# Design review: a minibinder against a Mesorhizobium DUF5666 protein

The starting design was a helical minibinder of 77 residues that could not be placed with confidence on its target, a DUF5666 domain-containing protein from Mesorhizobium.

Target sequence: MAKGIKVGDEVAITATVRRRVTEDRVSVSIPSYGFPHSIVDRTSTVKKGQHVELTGDVTQINGDLVTVNLGVPVTVNMDTLKLVTSYVPPKRKAPLVGLKKTGRASVT

Starting design: SSRRERRRRLIALLYRFHDVVDRFYRSNGLSDADFREIESLFRQIMRRAREFPDLRGPVMSAAFQLEEVRALRRRLQ

This is the structural model for those sequences.
């Protein structure tokens, strides 16, 4: 069901909070990644076991493995990703719209 | 030592690196011992990384984290 994801797309992955590191930082588990990842979270309400949604741009695809820029490169299985924004290549005269930020996180 | 053992060693170093980074942040970046351990672990990671290109992702993530740690130390000077 994750068909159509391509390099340049903005994608989302649901991570699980492992623990709060500081008042401003939490450590999360990212599915299929296998290593800890830390994000900034200043709400002070995020607890162990809570889900957070991380977003970033796809930078590489190799079969079922997709690399996403989440502030650092994180390689995950394609089936863990949800498309947020499809990349539209610039035409010969590039428009000023469509630029997206990377490494953004949201709490759900 | 075998290639399998060397791979397990690198994975253990990567996990230890993340744990010490977390401890460093819990000290608000004030633990000199943790900072020195982070840099030492990263040197050990880099000495072993070329043999295991399939672990390049986690190694690059550790490098990015080290730069964040260094930036915090510079701000605290």
């Amino acid at each position: 069901m994750a068909k159509g994801i391509k390099v340049g797309d903005e994608v989302a992955i649901t991570a699980t909070v492992r623990r709060r590191v500081t008042e401003d930082r939490v450590s999360v588990s990212i599915p299929s990644y296998g290593f800890p990842h830390s994000i900034v979270d200043r709400t002070s309400t995020v607890k162990k076991g809570q889900h957070v949604e991380l977003t970033g741009d796809v930078t590489q695809i190799n079969g079922d493995l997709v690399t996403v820029n989440l502030g650092v490169p994180v390689t995950v299985n394609m089936d863990t990703l949800k498309l947020v924004t499809s990349y539209v290549p610039p035409k010969r005269k590039a428009p000023l719209v469509g630029l997206k930020k990377t490494g953004r996180a949201s709490v759900t | 030592s075998s290639r399998r053992e060397r791979r397990r060693r690198l994975i253990a170093l990567l996990y230890r690196f993340h744990d010490v980074v977390d401890r460093f942040y819990r000290s608000n970046g004030l633990s000199d011992a943790d900072f020195r351990e982070i840099e030492s672990l990263f040197r050990q990671i880099m000495r072993r990384a070329r043999e295991f290109p399939d672990l390049r992702g986690p190694v690059m993530s550790a490098a990015f984290q080290l730069e964040e740690v260094r930036a915090l130390r510079r701000r605290l000077q």

Structures and outcomes alike were computed rather than measured, with each change in binding reflecting how a prediction model judged that variant's interface. A script chose the mutations, and each candidate was made from and compared with the parent sequence, meaning the best design up to that point. Mutations always refer to the binder, and target residues are identified as such.

## 1. D22E/R26M/S61Q

Compared with the starting design, the binder carrying D22E/R26M/S61Q showed a gain in predicted affinity and took up a defined pose. On helix 1, E22 formed a salt bridge with target R19, while M26 found no consistent partner. On helix 3, Q61 lay against target H37 and S38 and hydrogen-bonded to both, including the S38 backbone. The longer side chains at 22 and 61 may have brought these polar groups within reach, although no mutation was tested alone. All three were carried forward.

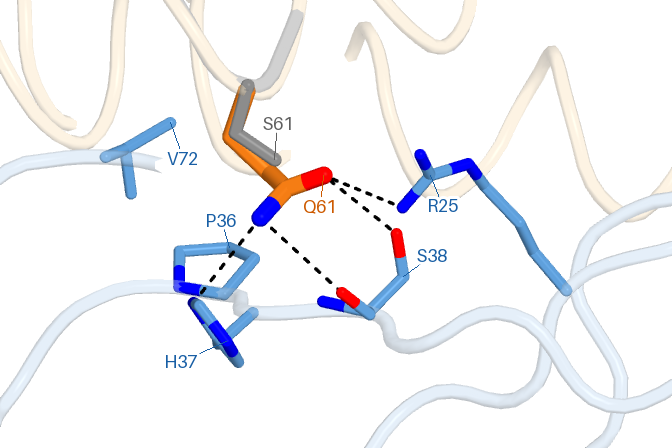
S61Q near target P36, H37 and S38, with the old binder overlaid on the new pose, the old side chain in gray, the new one in orange and target residues in blue. In every panel, a dashed line is a polar contact in that particular model; only those that persist from model to model count as bonds in the text.

## 2. D19W/Q61N

The affinity prediction for D19W/Q61N was a steep decline from the parent sequence, and the binder no longer docked reliably. D19 on helix 1 had made no lasting contact, whereas Q61 had hydrogen-bonded to target H37 and S38. Asparagine keeps the amide but is one carbon shorter, so it may have fallen short of those partners. The bulky tryptophan could also have contributed. Neither mutation was kept.

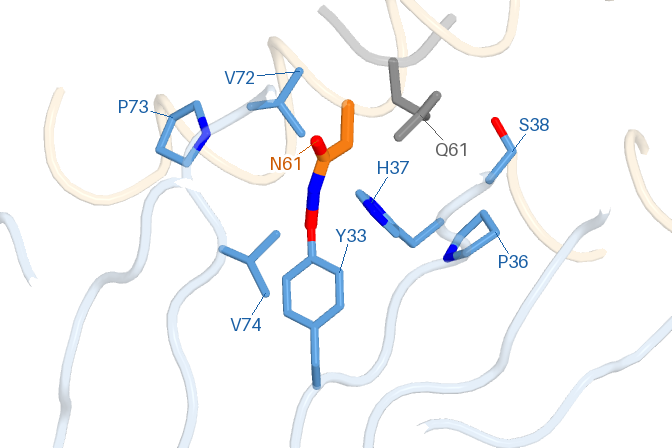
Q61N beside target P36, H37, S38 and V72.

## 3. L55R/E68N

With L55R/E68N, modelled binding worsened, and the pose became uncertain. The binder's loop residue L55 had rested on target F35, while E68 on helix 3 had made a salt bridge with target R25 and a hydrogen bond to target T22. The candidate put a charge at a hydrophobic contact and removed one from an ion pair, and either could explain the result. It was set aside.

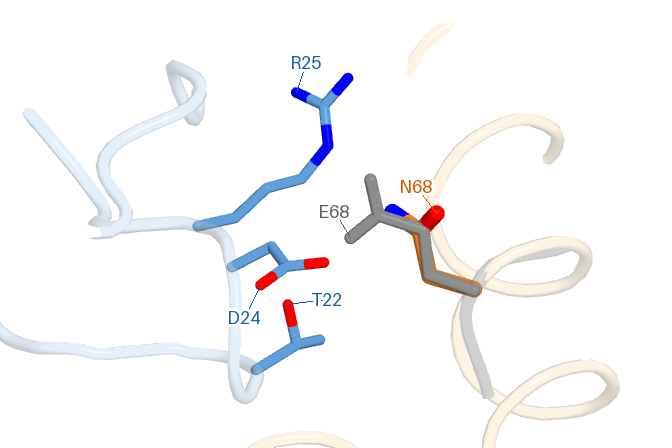
E68N overlaid on the earlier pose, near target T22, D24 and R25.

## 4. Y15R/Q61S/F64Y

Relative to the parent sequence, the Y15R/Q61S/F64Y binder lost predicted affinity, and its placement was unreliable. Y15 on helix 1 had contacted target G34 and P36, Q61 had bonded to target H37 and S38, and F64 on helix 3 had leaned on target V72. Adding a charge, shortening a polar side chain and adding a hydroxyl altered three contact sites at once, so the cause remained open. The parent sequence stayed.

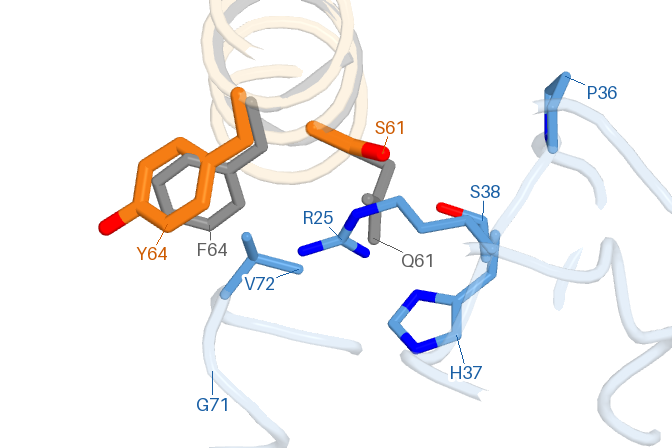
Q61S and F64Y overlaid on the earlier pose, near target H37, S38, G71 and V72.

## 5. E22R/G57A

Computed affinity for E22R/G57A fell far below that of the parent sequence, with no dependable pose. E22 had paired with target R19, so arginine probably replaced attraction with repulsion. G57 on helix 3 had only grazed target Y33, V72 and P73, though an added methyl group might have crowded them. Both mutations were dropped.

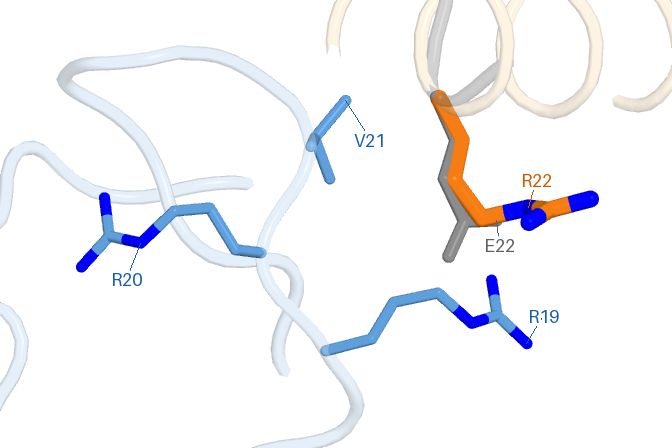
E22R overlaid on the earlier pose, near target R19, R20 and V21.

## 6. Y15E

For Y15E alone, binding was predicted to weaken, and the binder's position became unclear. Tyrosine had hydrogen-bonded to the backbone of target G34 and packed against target P36. This target loop is largely nonpolar, so glutamate probably gave up packing and gained no partner for its charge. Y15 was retained.

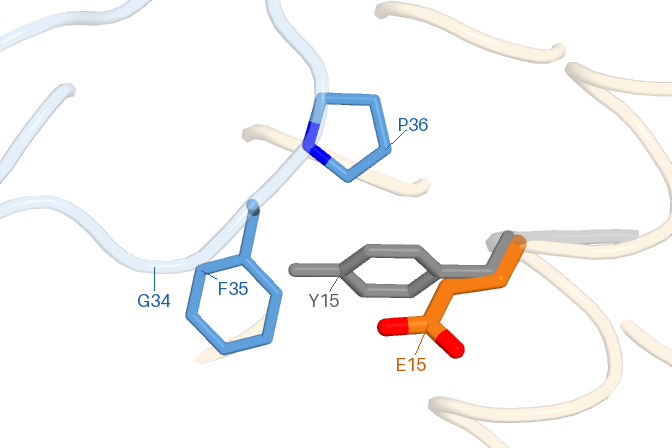
Y15E overlaid on the earlier pose, near target G34, F35 and P36.

## 7. Y25L

Against the parent sequence, the binder carrying Y25L gained predicted affinity. The tyrosine on helix 1 had spread across target R20, V21, T22 and E23, whereas leucine touched only V21 and T22.

The smaller side chain may have let the helix settle better against this strand, since E22 added contacts with target V21 and S27, and M26 reached target R19. In exchange, Q61 lost a hydrogen bond to target S38, and E68 lost one to target T22 while also moving clear of the like-charged target D24. Y25L joined the parent sequence.

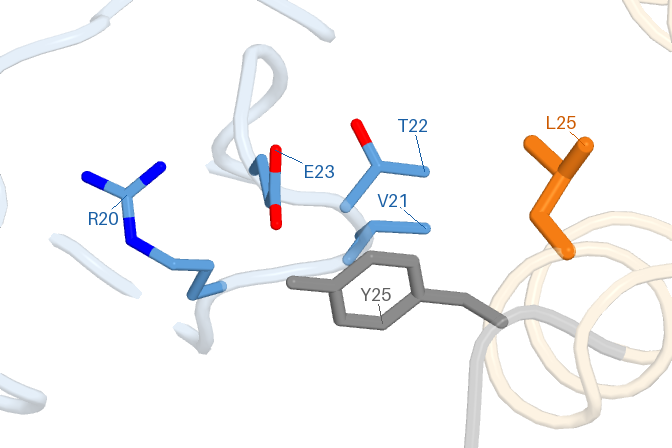
Y25L beside target R20, V21, T22 and E23.

## 8. Y15L

The affinity prediction for Y15L was a large improvement over the parent sequence. In that parent, tyrosine had lain against target F35 and hydrogen-bonded to the backbone of target G34. Leucine kept only the F35 contact, and Q61 gained packing against target V72. Given the decline with glutamate, hydrophobic fit seemed to matter more at position 15 than the hydrogen bond did. Y15L was carried forward.

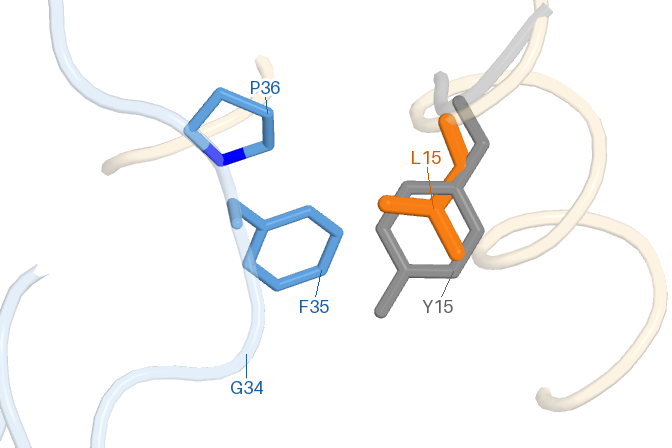
Y15L beside target G34, F35 and P36.

## 9. Q61V

With Q61V, modelled binding became much worse. Valine still touched target V72, but it could not replace glutamine's hydrogen bonds to target H37 and the backbone of target P36. Because this mutation came alone, it suggested that position 61 needed a polar group with enough reach, and that packing was no substitute. Q61 stayed.

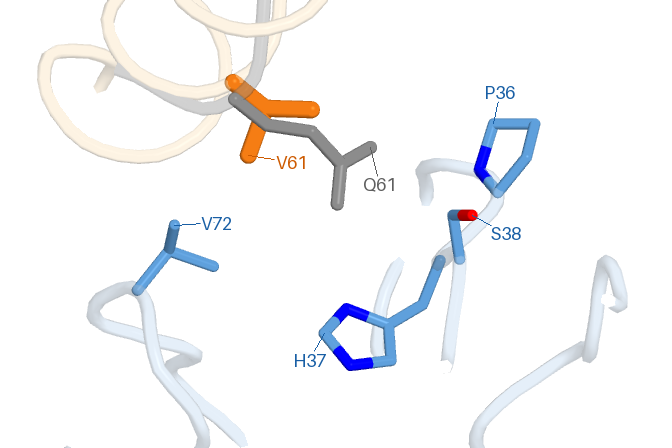
Q61V beside target P36, H37, S38 and V72.

## 10. L15R/E22R/F64L

Compared with the parent sequence, L15R/E22R/F64L showed a large loss of predicted affinity and could not be docked with confidence. L15 had packed against target F35, and F64 against target V72. E22 had formed salt bridges with both target R18 and R19, which made its charge reversal a plausible cause, though the charge at position 15 could also have hurt. The candidate was discarded.

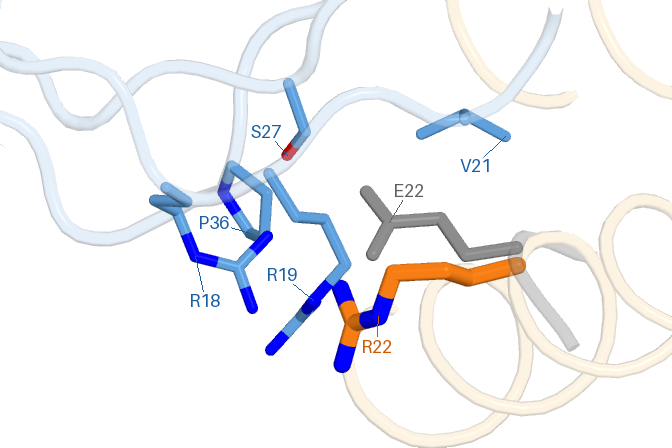
E22R overlaid on the earlier pose, near target R18, R19, V21 and S27.

## 11. F64L

Computed affinity for F64L showed no real departure from the parent sequence. Leucine only brushed target V72, where phenylalanine had packed against it. The ring therefore seemed dispensable, which pointed to the arginines as the likelier problem in the preceding candidate. F64 was retained.

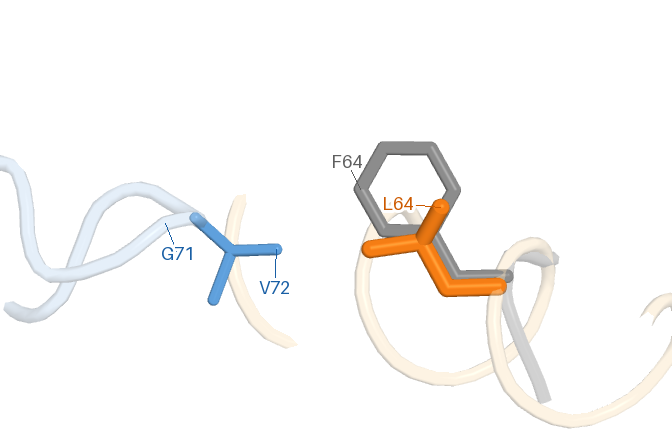
F64L beside target G71 and V72.

## 12. L55I/F64R/E68Q

For L55I/F64R/E68Q, binding was predicted to weaken sharply. I55 preserved the contact with target F35, and R64 lay on target V72 while adding a hydrogen bond to the backbone of target G71. Q68 still touched target R25 but lost the salt bridge. That loss, or the new positive charge on helix 3, may have outweighed the added bond. None of the three was kept.

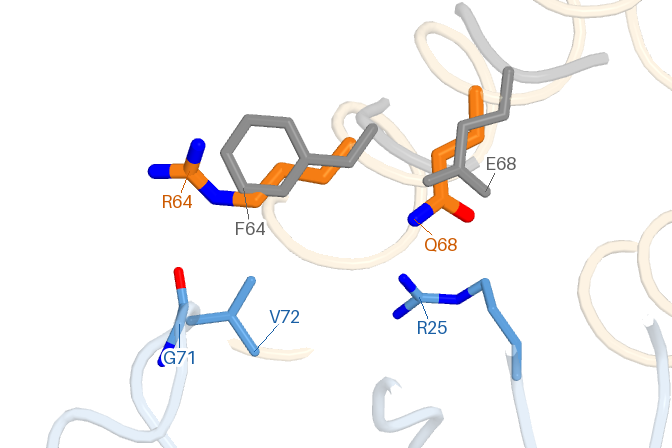
F64R and E68Q beside target R25, G71 and V72.

## 13. E22N

Relative to the parent sequence, the E22N binder suffered a large drop in predicted affinity and had no settled pose. Glutamate had bridged target R18 and R19, packed against target V21 and hydrogen-bonded to target S27. Asparagine is both neutral and shorter, so losing charge or reach was apparently costly even without a charge reversal. E22 stayed.

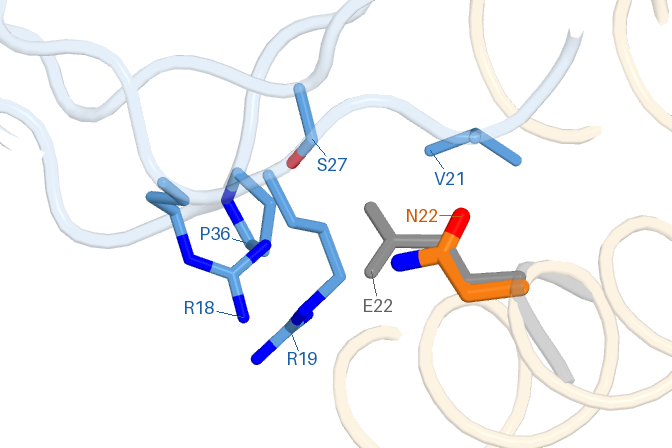
E22N overlaid on the earlier pose, near target R18, R19, V21 and S27.

## 14. I11N

The affinity prediction for I11N was about level with the parent sequence. Isoleucine on helix 1 had packed against target F35, which asparagine scarcely reached. Position 11 thus appeared to contribute little, perhaps because other binder side chains already covered that ring. The mutation was not adopted.

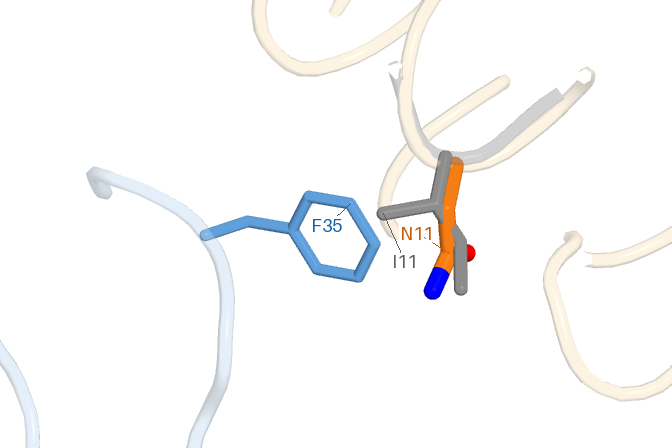
I11N beside target F35.

## 15. I11V

With I11V, modelled binding held about steady. Valine, one carbon smaller, maintained the contact with target F35, again suggesting a tolerant position. The parent sequence was unchanged.

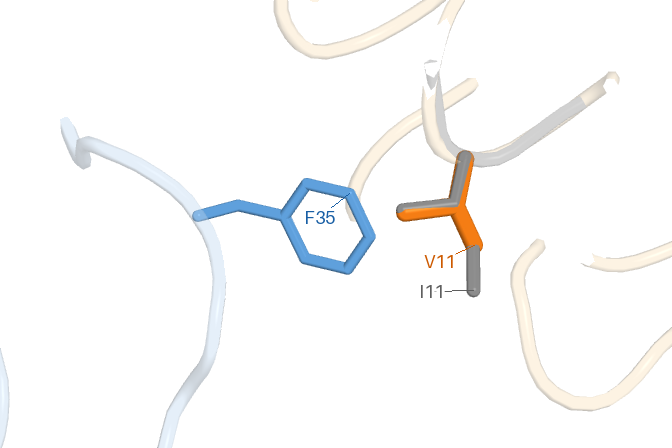
I11V beside target F35.

## 16. I11A/H18N

Against the parent sequence, the binder carrying I11A/H18N showed higher predicted affinity. Both helix 1 positions kept their partners, with A11 on target F35 and N18 on target P36, while Q61 shifted its packing from target V72 to target H37. Smaller side chains may have eased the fit around this loop, but the contacts did not clearly explain the gain or assign it to either mutation. Both were carried forward.

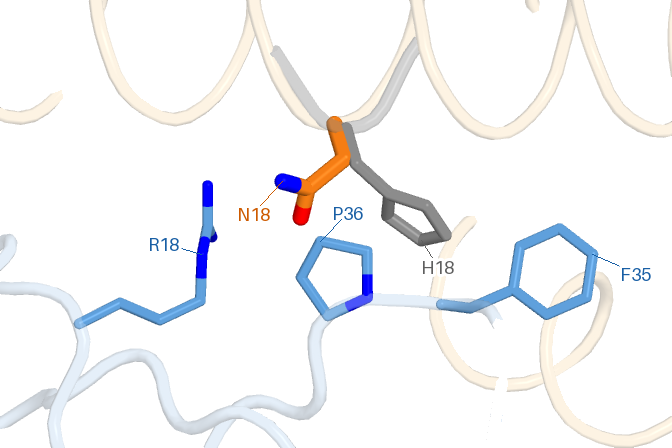
H18N beside target R18, F35 and P36.

## 17. N18F/Q61H/F64D

Computed affinity for N18F/Q61H/F64D declined steeply from the parent sequence. F18 reached target F35 as well as P36. H61 rested on target S38 and V72 but lacked glutamine's hydrogen bonds to target H37 and the backbone of target P36 and S38.

D64 hardly met target V72, and binder R56 and M60 lost their packing against target P73 and V72, respectively. A loosening of helix 3 probably outweighed any benefit from the new ring. The candidate was dropped.

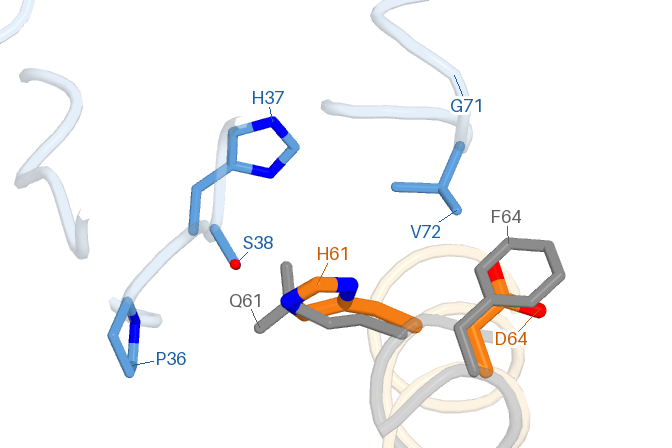
Q61H and F64D beside target P36, H37, S38 and V72.

## 18. L15D/Q61S

For L15D/Q61S, binding was predicted to be far weaker, and no reliable pose emerged. Aspartate put a charge where leucine had covered target F35, and serine was probably too short to reproduce the hydrogen bonds of Q61. Both readings agreed with earlier single mutations at these positions, although their shares could not be separated. Neither mutation was kept.

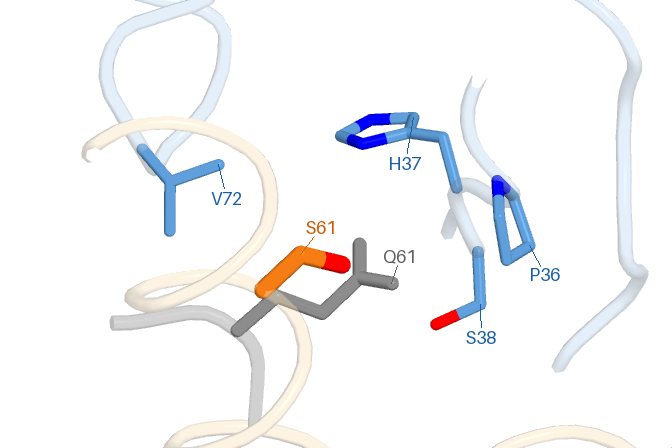
Q61S overlaid on the earlier pose, near target P36, H37, S38 and V72.

## 19. N18H/M26E/Q61S

Compared with the parent sequence, N18H/M26E/Q61S showed a large loss of predicted affinity. H18 added a hydrogen bond to target R18, E26 traded methionine's packing on target R19 and V21 for a salt bridge with R19, and binder P58 gained contact with target Y33. S61, however, lost all of glutamine's hydrogen bonds and merely skimmed target V72. By analogy with Q61V, this was the likeliest cause, though it was not isolated. The parent sequence stood.

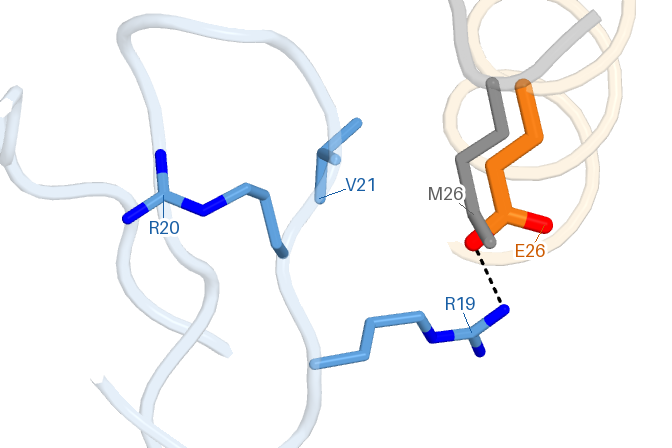
M26E beside target R19, R20 and V21.

## The final design and what the target wants

The best design was candidate 16, which carried I11A/Y15L/H18N/D22E/Y25L/R26M/S61Q relative to the start. It had a confidently modelled interface and was predicted to bind far better than the starting design.

Final design: SSRRERRRRLAALLLRFNDVVERFLMSNGLSDADFREIESLFRQIMRRAREFPDLRGPVMQAAFQLEEVRALRRRLQ

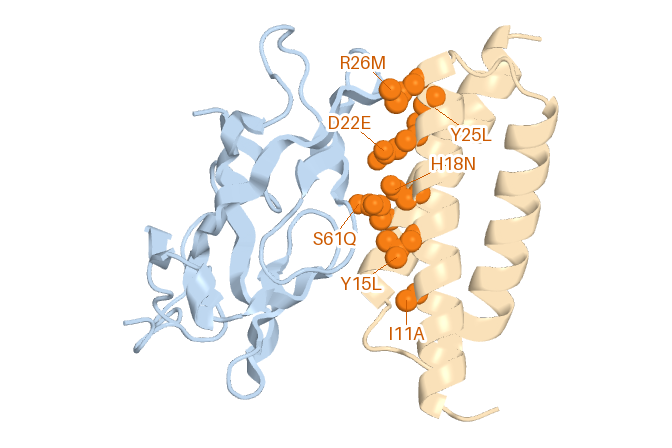
The final complex, with the target in pale blue, the binder in pale orange and side chains that differ from the start as orange spheres.

The predictions favored two polar anchors on the binder, each supported by a single mutation. Glutamate at 22 paired with target R18 and R19 and hydrogen-bonded to target S27. Glutamine at 61 bonded to target H37 and the backbone on either side of it. Every candidate that replaced either anchor fared worse, even when it added contacts elsewhere. The salt bridge from E68 to target R25 also looked worth keeping, although it was only removed alongside other changes.

Around these anchors, the predictions favored moderately sized hydrophobic side chains. Leucine outperformed tyrosine at 15, against target F35, and at 25, against target V21 and T22. Binder L14, L55 and P58 also surrounded target F35, M26 covered target R19 and V21, and R56, M60 and F64 lined the patch at target V72 and P73, though most of these were not tested individually.

Position 11 accepted smaller residues, with alanine favored in combination with asparagine at 18, and position 64 tolerated leucine. The changes to avoid, on these predictions, were a charge at 15, a neutral or positive replacement at 22, and any side chain at 61 that gave up glutamine's reach and hydrogen bonds. Charged residues at 64 were also suspect, but were seen only in combination with other mutations.